The target is cellulose synthase from Sphingomonadaceae, possibly a single domain of it, and the binder is a nanobody of 126 residues. Each chain is numbered sequentially from its first residue.

Target sequence: MIQAPLHEAFGGTRSPGVPLLLSEVVAELADAASAQQIAGFGFALGQRLASRVRLDQVNGLDDLESQLNRLWSDLDLGRCRLHADDTALVVEHDPGLLPPDTLSPAARPFLLELVRGTFDACFRALGSAAAIHTSATWQDRIIEVRHGH
Starting binder sequence: QVQLQESGGGLVQAGGSLTLSCAVSGLDLDLFSMGWFRQAPGKEREFVAAISSDSGSTYYTDSVKGRFTISRDNAKNTVFLQMNSLKPEDTAVYYCAAVFGVNLRPNPSRFNPDYWGQGTQVTVSS

Modelled complex:
């Protein structure tokens, strides 16, 4: 449940830390790699991150959300909430970027694909069939992930 | 809004049969394992049966094996529990439940359904 703004950790403004480093790495890659290559790298990295999520003890959406939020907290990449609607399992992922413009233009689609890859791999590991797809879009400052047909 | 609505309960003689249905709205059943639980008077809610989202695996508590059959029709967003050879000890309120995941097996000690129905009464008379 994300109902309150994230609070500052050390007496002031949150450090951009890991998101800034990630953004600068992607910006450097963008000099030599296409947007499609960068997106593919993001997706693949997300799949690697998913292997760090403890899924063997997950029973239901609350457990899955808790395990994923431990990952996101460790990476300083925000927080997610999961719910279902009539067509999909829906994830609302707030990366918690401070300042909001931390991401370079190339890094924004990279983070989108990193998040999509993480959730896709988790859902596959929990048994979702190949016909069920994972998509992701930016909704202003929130990433919406949908897992459904 | 997610809703699980049970039907098909009622009064039946020992040895008889009933079919319970669970109509699901607000979920894509391809994403959920479904189960039935029951609660007898004075007892805690207990697991009865579960079926994986792809219908590839079913699980039953020992006291109902061979008598009860869980099934699902994802196109109609409906889950069924066929109860045959009913006994007075099957008397309970029966609840439909949904939990995210295809490969997650119900574990009564750790089973935490994401959604529950309202329950339907089954009464088996001698």
């Amino acid at each position: 449940m994300i109902q309150a703004p994230l609070h500052e950790a050390f007496g002031g403004t949150r450090s951009p830390g890991v998101p800034l480093l990630l953004s600068e790495v992607v910006a450097e890659l963008a000099d030599a790699a296409s947007a499609q290559q960068i997106a593919g790298f993001g997706f693949a990295l997300g799949q690697r991150l998913a292997s760090r999520v403890r899924l063997d003890q997950v029973n239901g959406l609350d457990d899955l959300e808790s395990q994923l939020n431990r990952l996101w907290s460790d990476l300083d990449l925000g927080r997610c909430r999961l719910h279902a609607d009539d067509t999909a399992l829906v994830v609302e992922h707030d990366p918690g970027l401070l300042p909001p413009d931390t991401l370079s233009p190339a890094a924004r689609p990279f983070l989108l694909e990193l998040v999509r890859g993480t959730f896709d791999a988790c859902f596959r590991a929990l048994g979702s069939a190949a016909a069920i797809h994972t998509s992701a879009t930016w909704q202003d400052r929130i990433i919406e992930v949908r897992h459904g047909h | 809004q997610v809703q699980l609505q049970e039907s098909g309960g009622g009064l039946v003689q020992a040895g008889g049969s009933l079919t319970l249905s669970c109509a699901v709205s607000g979920l894509d059943l391809d994403l959920f394992s479904m189960g039935w639980f029951r609660q007898a008077p004075g007892k805690e809610r207990e697991f009865v049966a579960a079926i994986s989202s792809d219908s590839g695996s079913t699980y039953y508590t020992d006291s109902v094996k061979g008598r009860f059959t869980i099934s699902r029709d994802n196109a109609k967003n409906t889950v069924f529990l066929q109860m045959n050879s009913l006994k007075p000890e099957d008397t309970a309120v029966y609840y439909c439940a949904a939990v995210f995941g295809v490969n997650l097996r119900p574990n009564p000690s750790r089973f935490n359904p994401d959604y529950w129905g309202q329950g339907t009464q089954v009464t088996v008379s001698s």

Every structure and every binding outcome described here was computed by a structure prediction model, and none was measured.

What happens when the first mutant carries G26T, F32P and R105K together? In the parent sequence, G26 in CDR1 pairs backbone to backbone with the target's D86. F32, also in CDR1, packs against the target's A84, and R105 in CDR3 only grazes N59.

Prediction: the modelled interaction gets much weaker, and the parent sequence stays as it is. The model no longer places the binder dependably, so there are no new contacts to read. Proline cannot donate a backbone hydrogen bond and restricts the chain, which may disturb CDR1, but three mutations arrive together and none can be singled out.

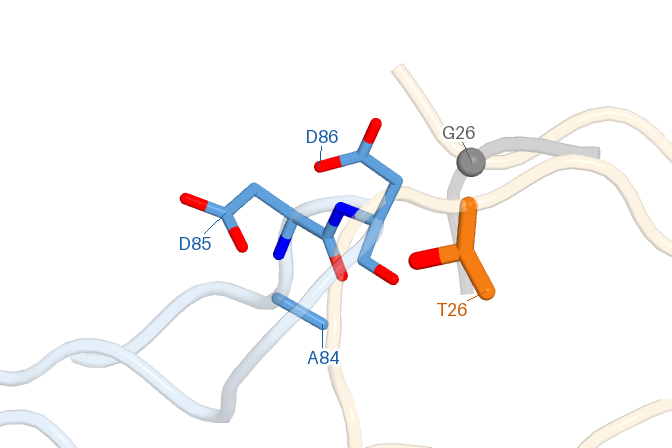
G26T in CDR1, with the variant laid onto the earlier design's pose: old side chain gray, new one orange, and target residues A84, D85 and D86 blue. Dashes in these pictures mark polar contacts in a single prediction; a bond that most other predictions lack is treated as absent in the text.

Now take a single mutation, Y115M. Y115 sits late in CDR3 and lightly touches the target's L61 and A84. Can a flexible, nonpolar methionine do the work of a tyrosine here?

Prediction: the mutation is computed to be unfavorable, so it is not kept. M115 holds no steady contact with the target. Elsewhere, the binder's L31 loses its packing on L89, while N112 gains a backbone pairing with N59. A likely reason is that methionine lacks tyrosine's aromatic ring and hydroxyl group.

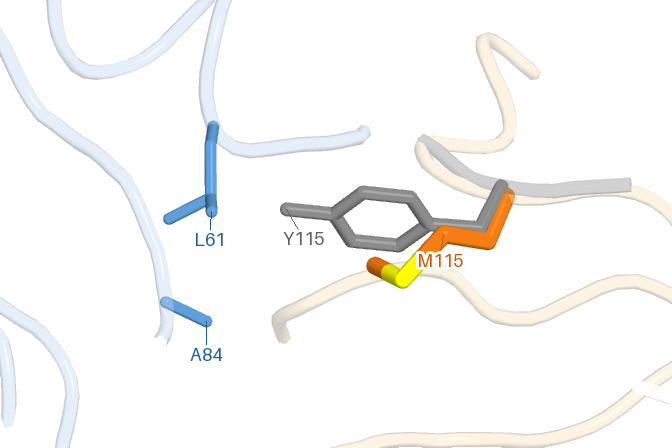
Y115M in CDR3, beside target residues L61 and A84.

What if D30Y, L104D and Y115R are combined? In the parent sequence, D30 in CDR1 hydrogen-bonds to the target's H149, L104 in CDR3 packs on N59, and Y115 makes its light contact with L61 and A84.

Prediction: this mutant is predicted to impair binding severely, and the parent sequence stands. No reliable arrangement of the two chains comes out of the model. The mutant removes one acidic residue, puts another in place of a greasy leucine, and adds a positive charge. Any of these changes could contribute, and the result does not separate them.

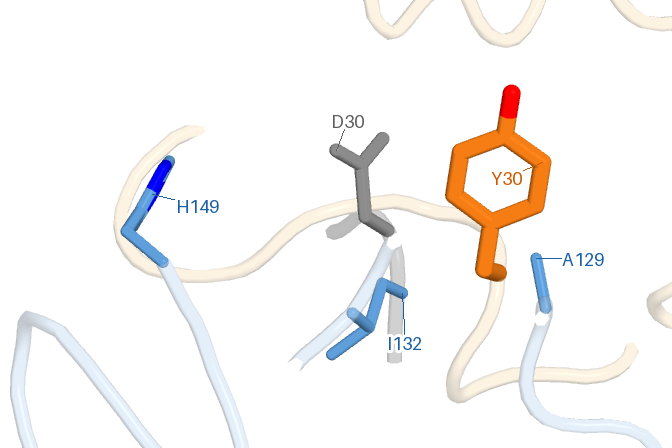
D30Y in CDR1, beside target residues A129, I132 and H149.

Position 30 can also be tested alone, with D30H. The aspartate's partner is the target's H149, so the mutation would set a histidine near a histidine. Does a side chain that can still hydrogen-bond suffice?

Prediction: it is strongly disfavored by the calculation, and D30 remains. Once more the model offers no trustworthy pose. The likely reason is charge: aspartate is negative and can complement a histidine, whereas a second histidine brings no negative charge.

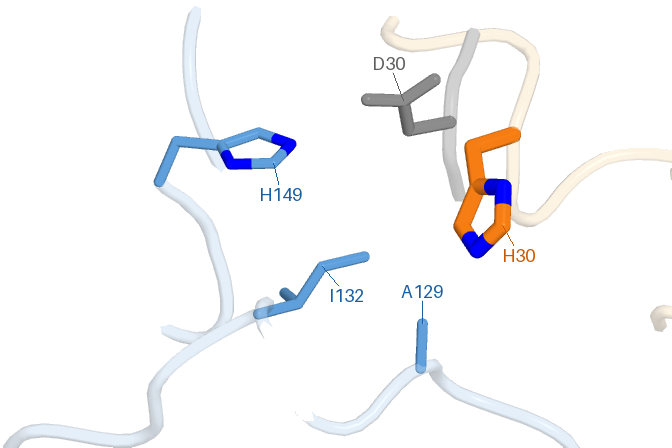
D30H in CDR1, beside target residues A129, I132 and H149.

Next comes F100A, in CDR3. The phenylalanine packs on a greasy group of target residues: L61, L64, L89, F123 and L126. What follows when that large ring is cut back to a single methyl group?

Prediction: the modelled interaction gets stronger, and F100A is carried forward into the parent sequence. A100 still packs on L61 and L89. V99 now packs on N59, and the side chain of Y115 hydrogen-bonds to the backbone of A84. Perhaps the smaller residue lets its neighbours settle closer to the target, at the price of some greasy contact.

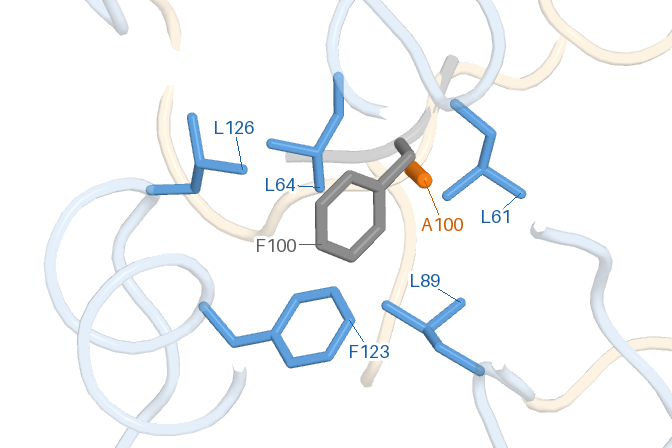
F100A in CDR3, beside target residues L61, L64, L89, F123 and L126.

If alanine sits at position 100, would a slightly larger greasy residue do better? The mutation is A100V, and A100 packs on the target's L61 and L89.

Prediction: the modelled interface is essentially unchanged, so the parent sequence keeps its alanine. V100 packs on G60 as well as L61 and L89, but V99 loses its packing on N59. The gain and the loss may roughly cancel.

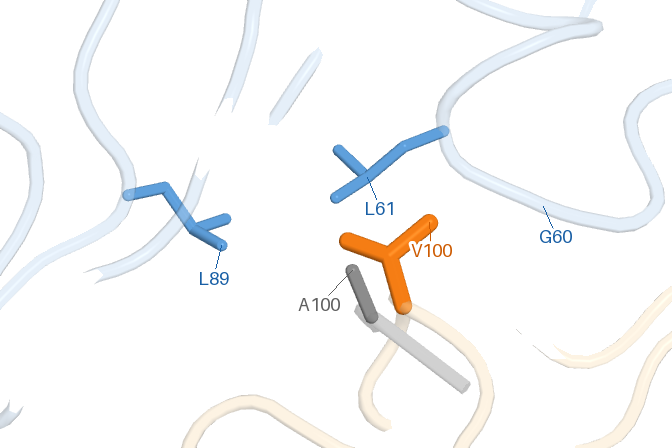
A100V in CDR3, beside target residues G60, L61 and L89.

Consider D114G, near the end of CDR3. D114 packs on the target's G60 and L61, and its side chain hydrogen-bonds to the backbone of L61. How much does the interface depend on that side chain?

Prediction: the modelled interface deteriorates, and D114 stays. G114 keeps no steady contact with the target, and A100 loses its packing on L89. Glycine has no side chain with which to replace the aspartate's hydrogen bond, which probably accounts for the result.

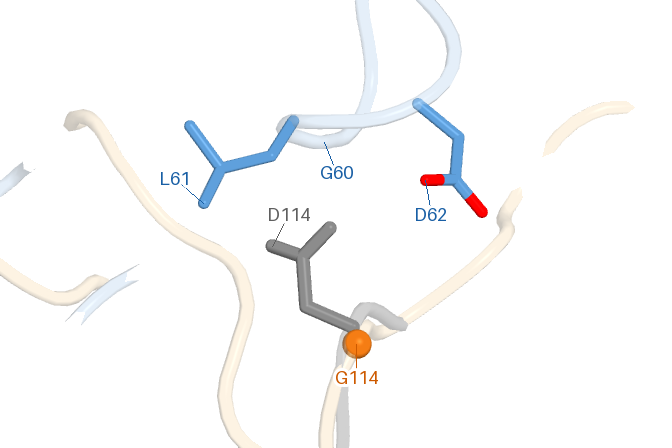
D114G in CDR3, beside target residues G60, L61 and D62.

The next mutant combines S55G in CDR2 with P106V and F111I in CDR3. In the parent sequence, neither S55 nor P106 has a steady contact with the target, and F111 only skims N59. Can mutations at such quiet positions matter?

Prediction: the combination is predicted to improve binding, and all three mutations join the parent sequence. The mutated positions touch the target no more than before. V102 gains packing on N59 but gives up its backbone pairing with L126. G26 loses its backbone pairing with D86, and V99 its packing on N59. These contacts do not explain the improvement, nor do they show which mutation is responsible.

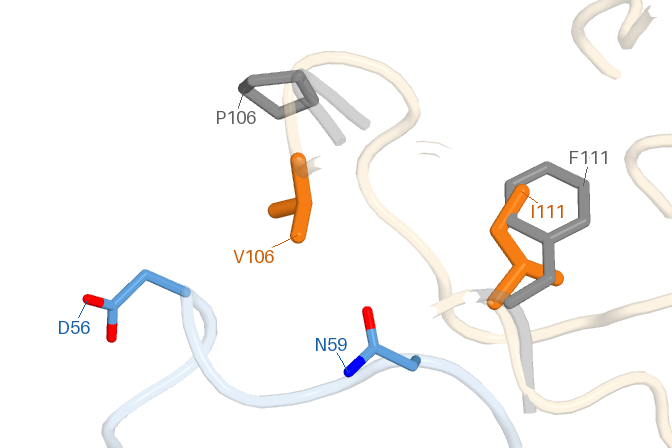
P106V and F111I in CDR3, beside target residues D56 and N59.

What do three larger side chains do in the same loop? The mutant carries G101N, N103W and V106R. G101 lightly touches the target's V58, N59, G60 and L126, N103 brushes V58 and L126, and V106 has no steady contact.

Prediction: the modelled interaction gets weaker, and none of the three is kept. Yet new contacts abound. The W103 side chain hydrogen-bonds to the backbone of V58 and N59 and packs on residues 58 to 61 and L64. R106 hydrogen-bonds to N59 and to the backbone of L55, D56 and V58, and packs on D56 and Q57. N101 holds no steady contact. The contact list does not explain the loss, a reminder that more contacts need not mean a better predicted binder.

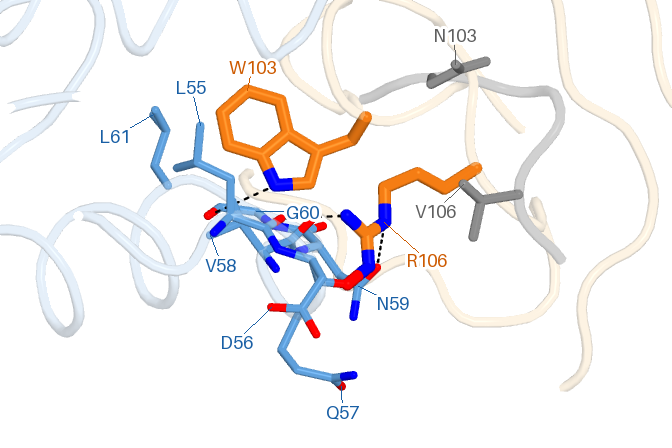
N103W and V106R in CDR3, with the old binder laid onto the new pose, beside target residues L55, D56, Q57, V58, N59, G60 and L61.

Return to CDR1 for L27D. L27 makes only light contact with the target's A84, D85 and D86. What does a negative charge do there?

Prediction: the mutation is computed to be highly unfavorable, and L27 is retained. The model cannot settle on a pose. Charge offers a simple explanation, since the new aspartate would face two target aspartates, and like charges repel.

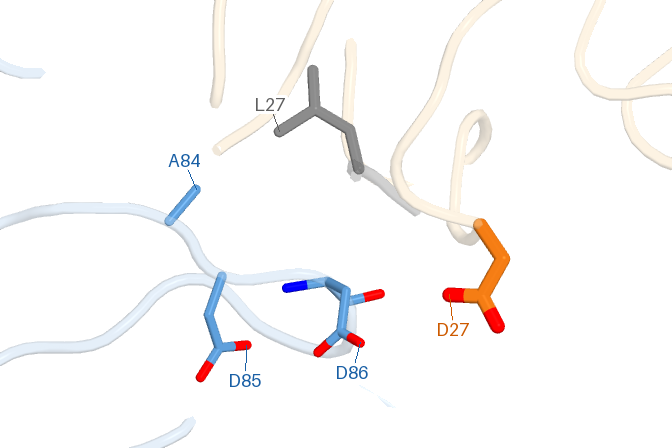
L27D in CDR1, with the variant laid onto the earlier design's pose, beside target residues A84, D85 and D86.

How does the interface respond to F32Y, G101L and N112I together? F32 packs on the target's A84 and L89. G101 lightly touches V58, N59, G60 and L126. N112 pairs backbone to backbone with N59 and also packs on it.

Prediction: the modelled interface deteriorates sharply, and the parent sequence is unchanged. Y32 now only skims A84 and L89, while L101 packs on L89, F123 and L126. I112 keeps a backbone hydrogen bond to N59 and its packing there. Meanwhile D114 loses both its bond and its packing at L61, and A100 its packing on L89. Those losses may matter most, but the mutations cannot be judged separately.

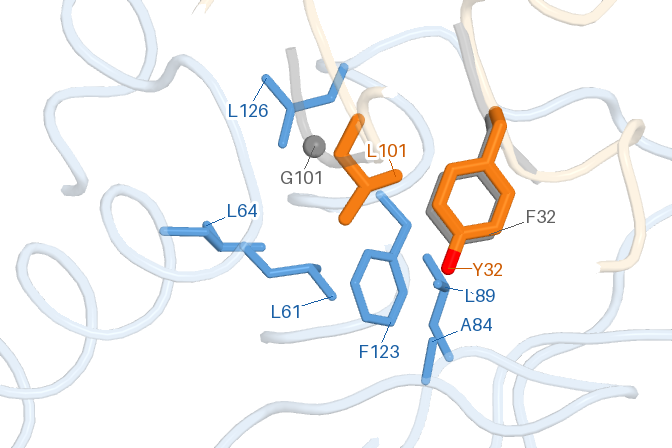
F32Y in CDR1 and G101L in CDR3, beside target residues L61, L64, A84, L89, F123 and L126.

Would G26N be tolerated on its own? G26 now makes only slight contact with the target's D85 and D86, and asparagine would add a polar side chain.

Prediction: it is heavily disfavored by the calculation, so glycine remains. N26 touches the same two aspartates just as lightly, and the contacts therefore do not explain so large a loss. One possibility is that this spot in CDR1 has little room for any side chain.

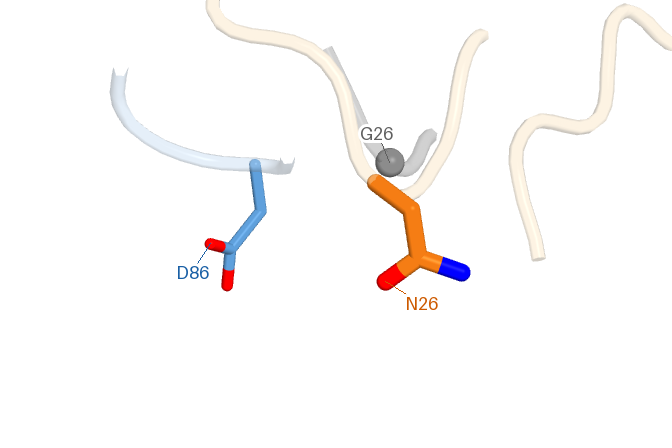
G26N in CDR1, beside target residue D86.

What about V102W, in CDR3? V102 packs on the target's N59, and tryptophan offers a far larger aromatic surface.

Prediction: the mutation is predicted to impair binding, and V102 stays. W102 leaves N59 and merely brushes L126. G26 regains its backbone pairing with D86, and D114 packs on G60, but these gains do not rescue the mutant. Tryptophan is probably too bulky to sit where valine did.

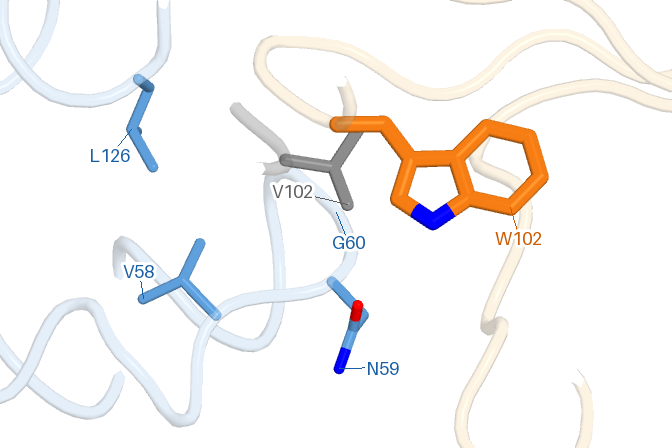
V102W in CDR3, beside target residues V58, N59, G60 and L126.

Now L27Y, A100I and R110H are tried together. L27 lightly touches A84, D85 and D86 of the target. A100 packs on L61 and L89 and pairs with L61 through its backbone, and the backbone of R110 hydrogen-bonds to N59. Does this mutant hold its place?

Prediction: the modelled interaction gets far weaker, and the parent sequence stands. No dependable pose emerges, so the fate of each contact is unknown. Added bulk at positions 27 and 100 may be hard to fit, though the combination does not show which mutation does the harm.

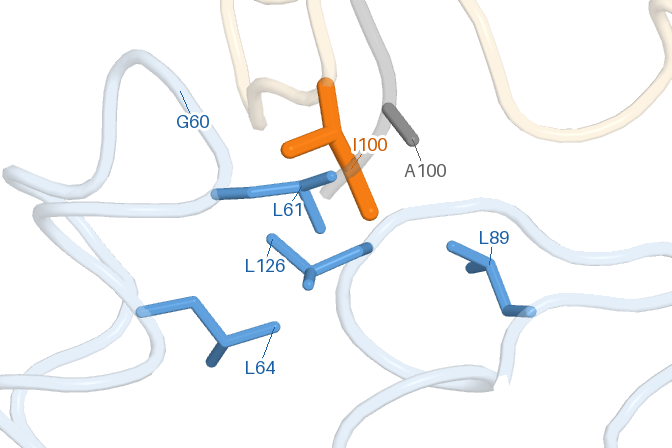
A100I in CDR3, beside target residues G60, L61, L64, L89 and L126.

What does I111A reveal about a CDR3 position that only grazes N59 on the target?

Prediction: the mutation is computed to be unfavorable, and I111 is kept. A111 grazes N59 just as the isoleucine did. G26 regains its pairing with D86 and D114 packs on G60, so the visible contacts do not explain the loss. Isoleucine's greater greasy bulk may help in ways that the contacts with the target do not show.

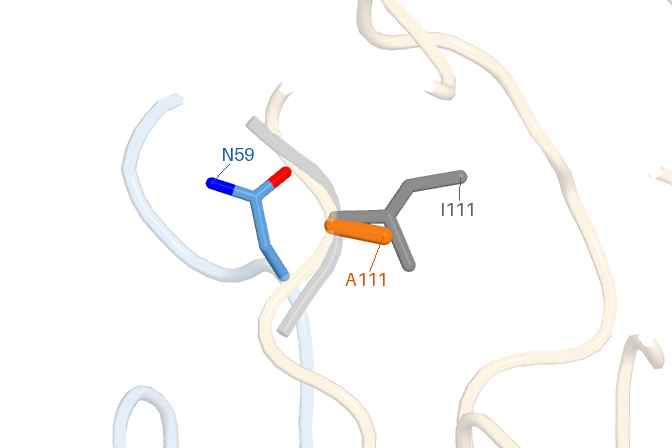
I111A in CDR3, beside target residue N59.

The best design is therefore the parent sequence as it now stands, with F100A, S55G, P106V and F111I. It is predicted to bind far better than the starting binder, and its modelled interface is held with moderate confidence.

Final binder sequence: QVQLQESGGGLVQAGGSLTLSCAVSGLDLDLFSMGWFRQAPGKEREFVAAISSDGGSTYYTDSVKGRFTISRDNAKNTVFLQMNSLKPEDTAVYYCAAVAGVNLRVNPSRINPDYWGQGTQVTVSS

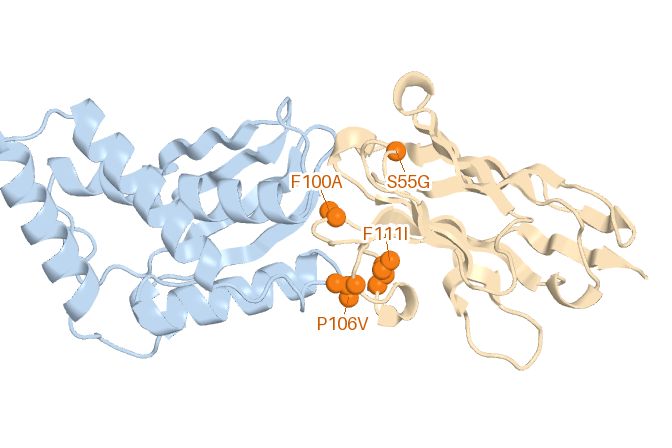
The whole final complex, with the target pale blue, the binder pale orange, and the side chains that differ from the start shown as orange spheres.

What, then, does this target want from a binder? In CDR1, the predictions favor an acidic D30 facing H149, since histidine alone fails there. They favor glycine at 26 and a greasy, uncharged residue at 27, near the target's D85 and D86. F32 packs on A84 and L89, but its replacements were tested only in company, so its importance is likely rather than shown.

In CDR3, they favor a small greasy residue at 100 against L61 and L89: alanine improves on phenylalanine, and valine is about equal. D114, bonded to the backbone of L61, and Y115 are each worth keeping. Valine suits 102 better than tryptophan, and isoleucine suits 111 better than alanine. Backbone hydrogen bonds from R110 and N112 to N59 also help to hold the modelled loop, though neither position was tested alone.

The predictions advise against negative charge at 27, against losing it at 30 or 114, and against great bulk at 102. They also warn against counting contacts: the G26 pairing with D86 is absent from the best design and returns in several weaker mutants.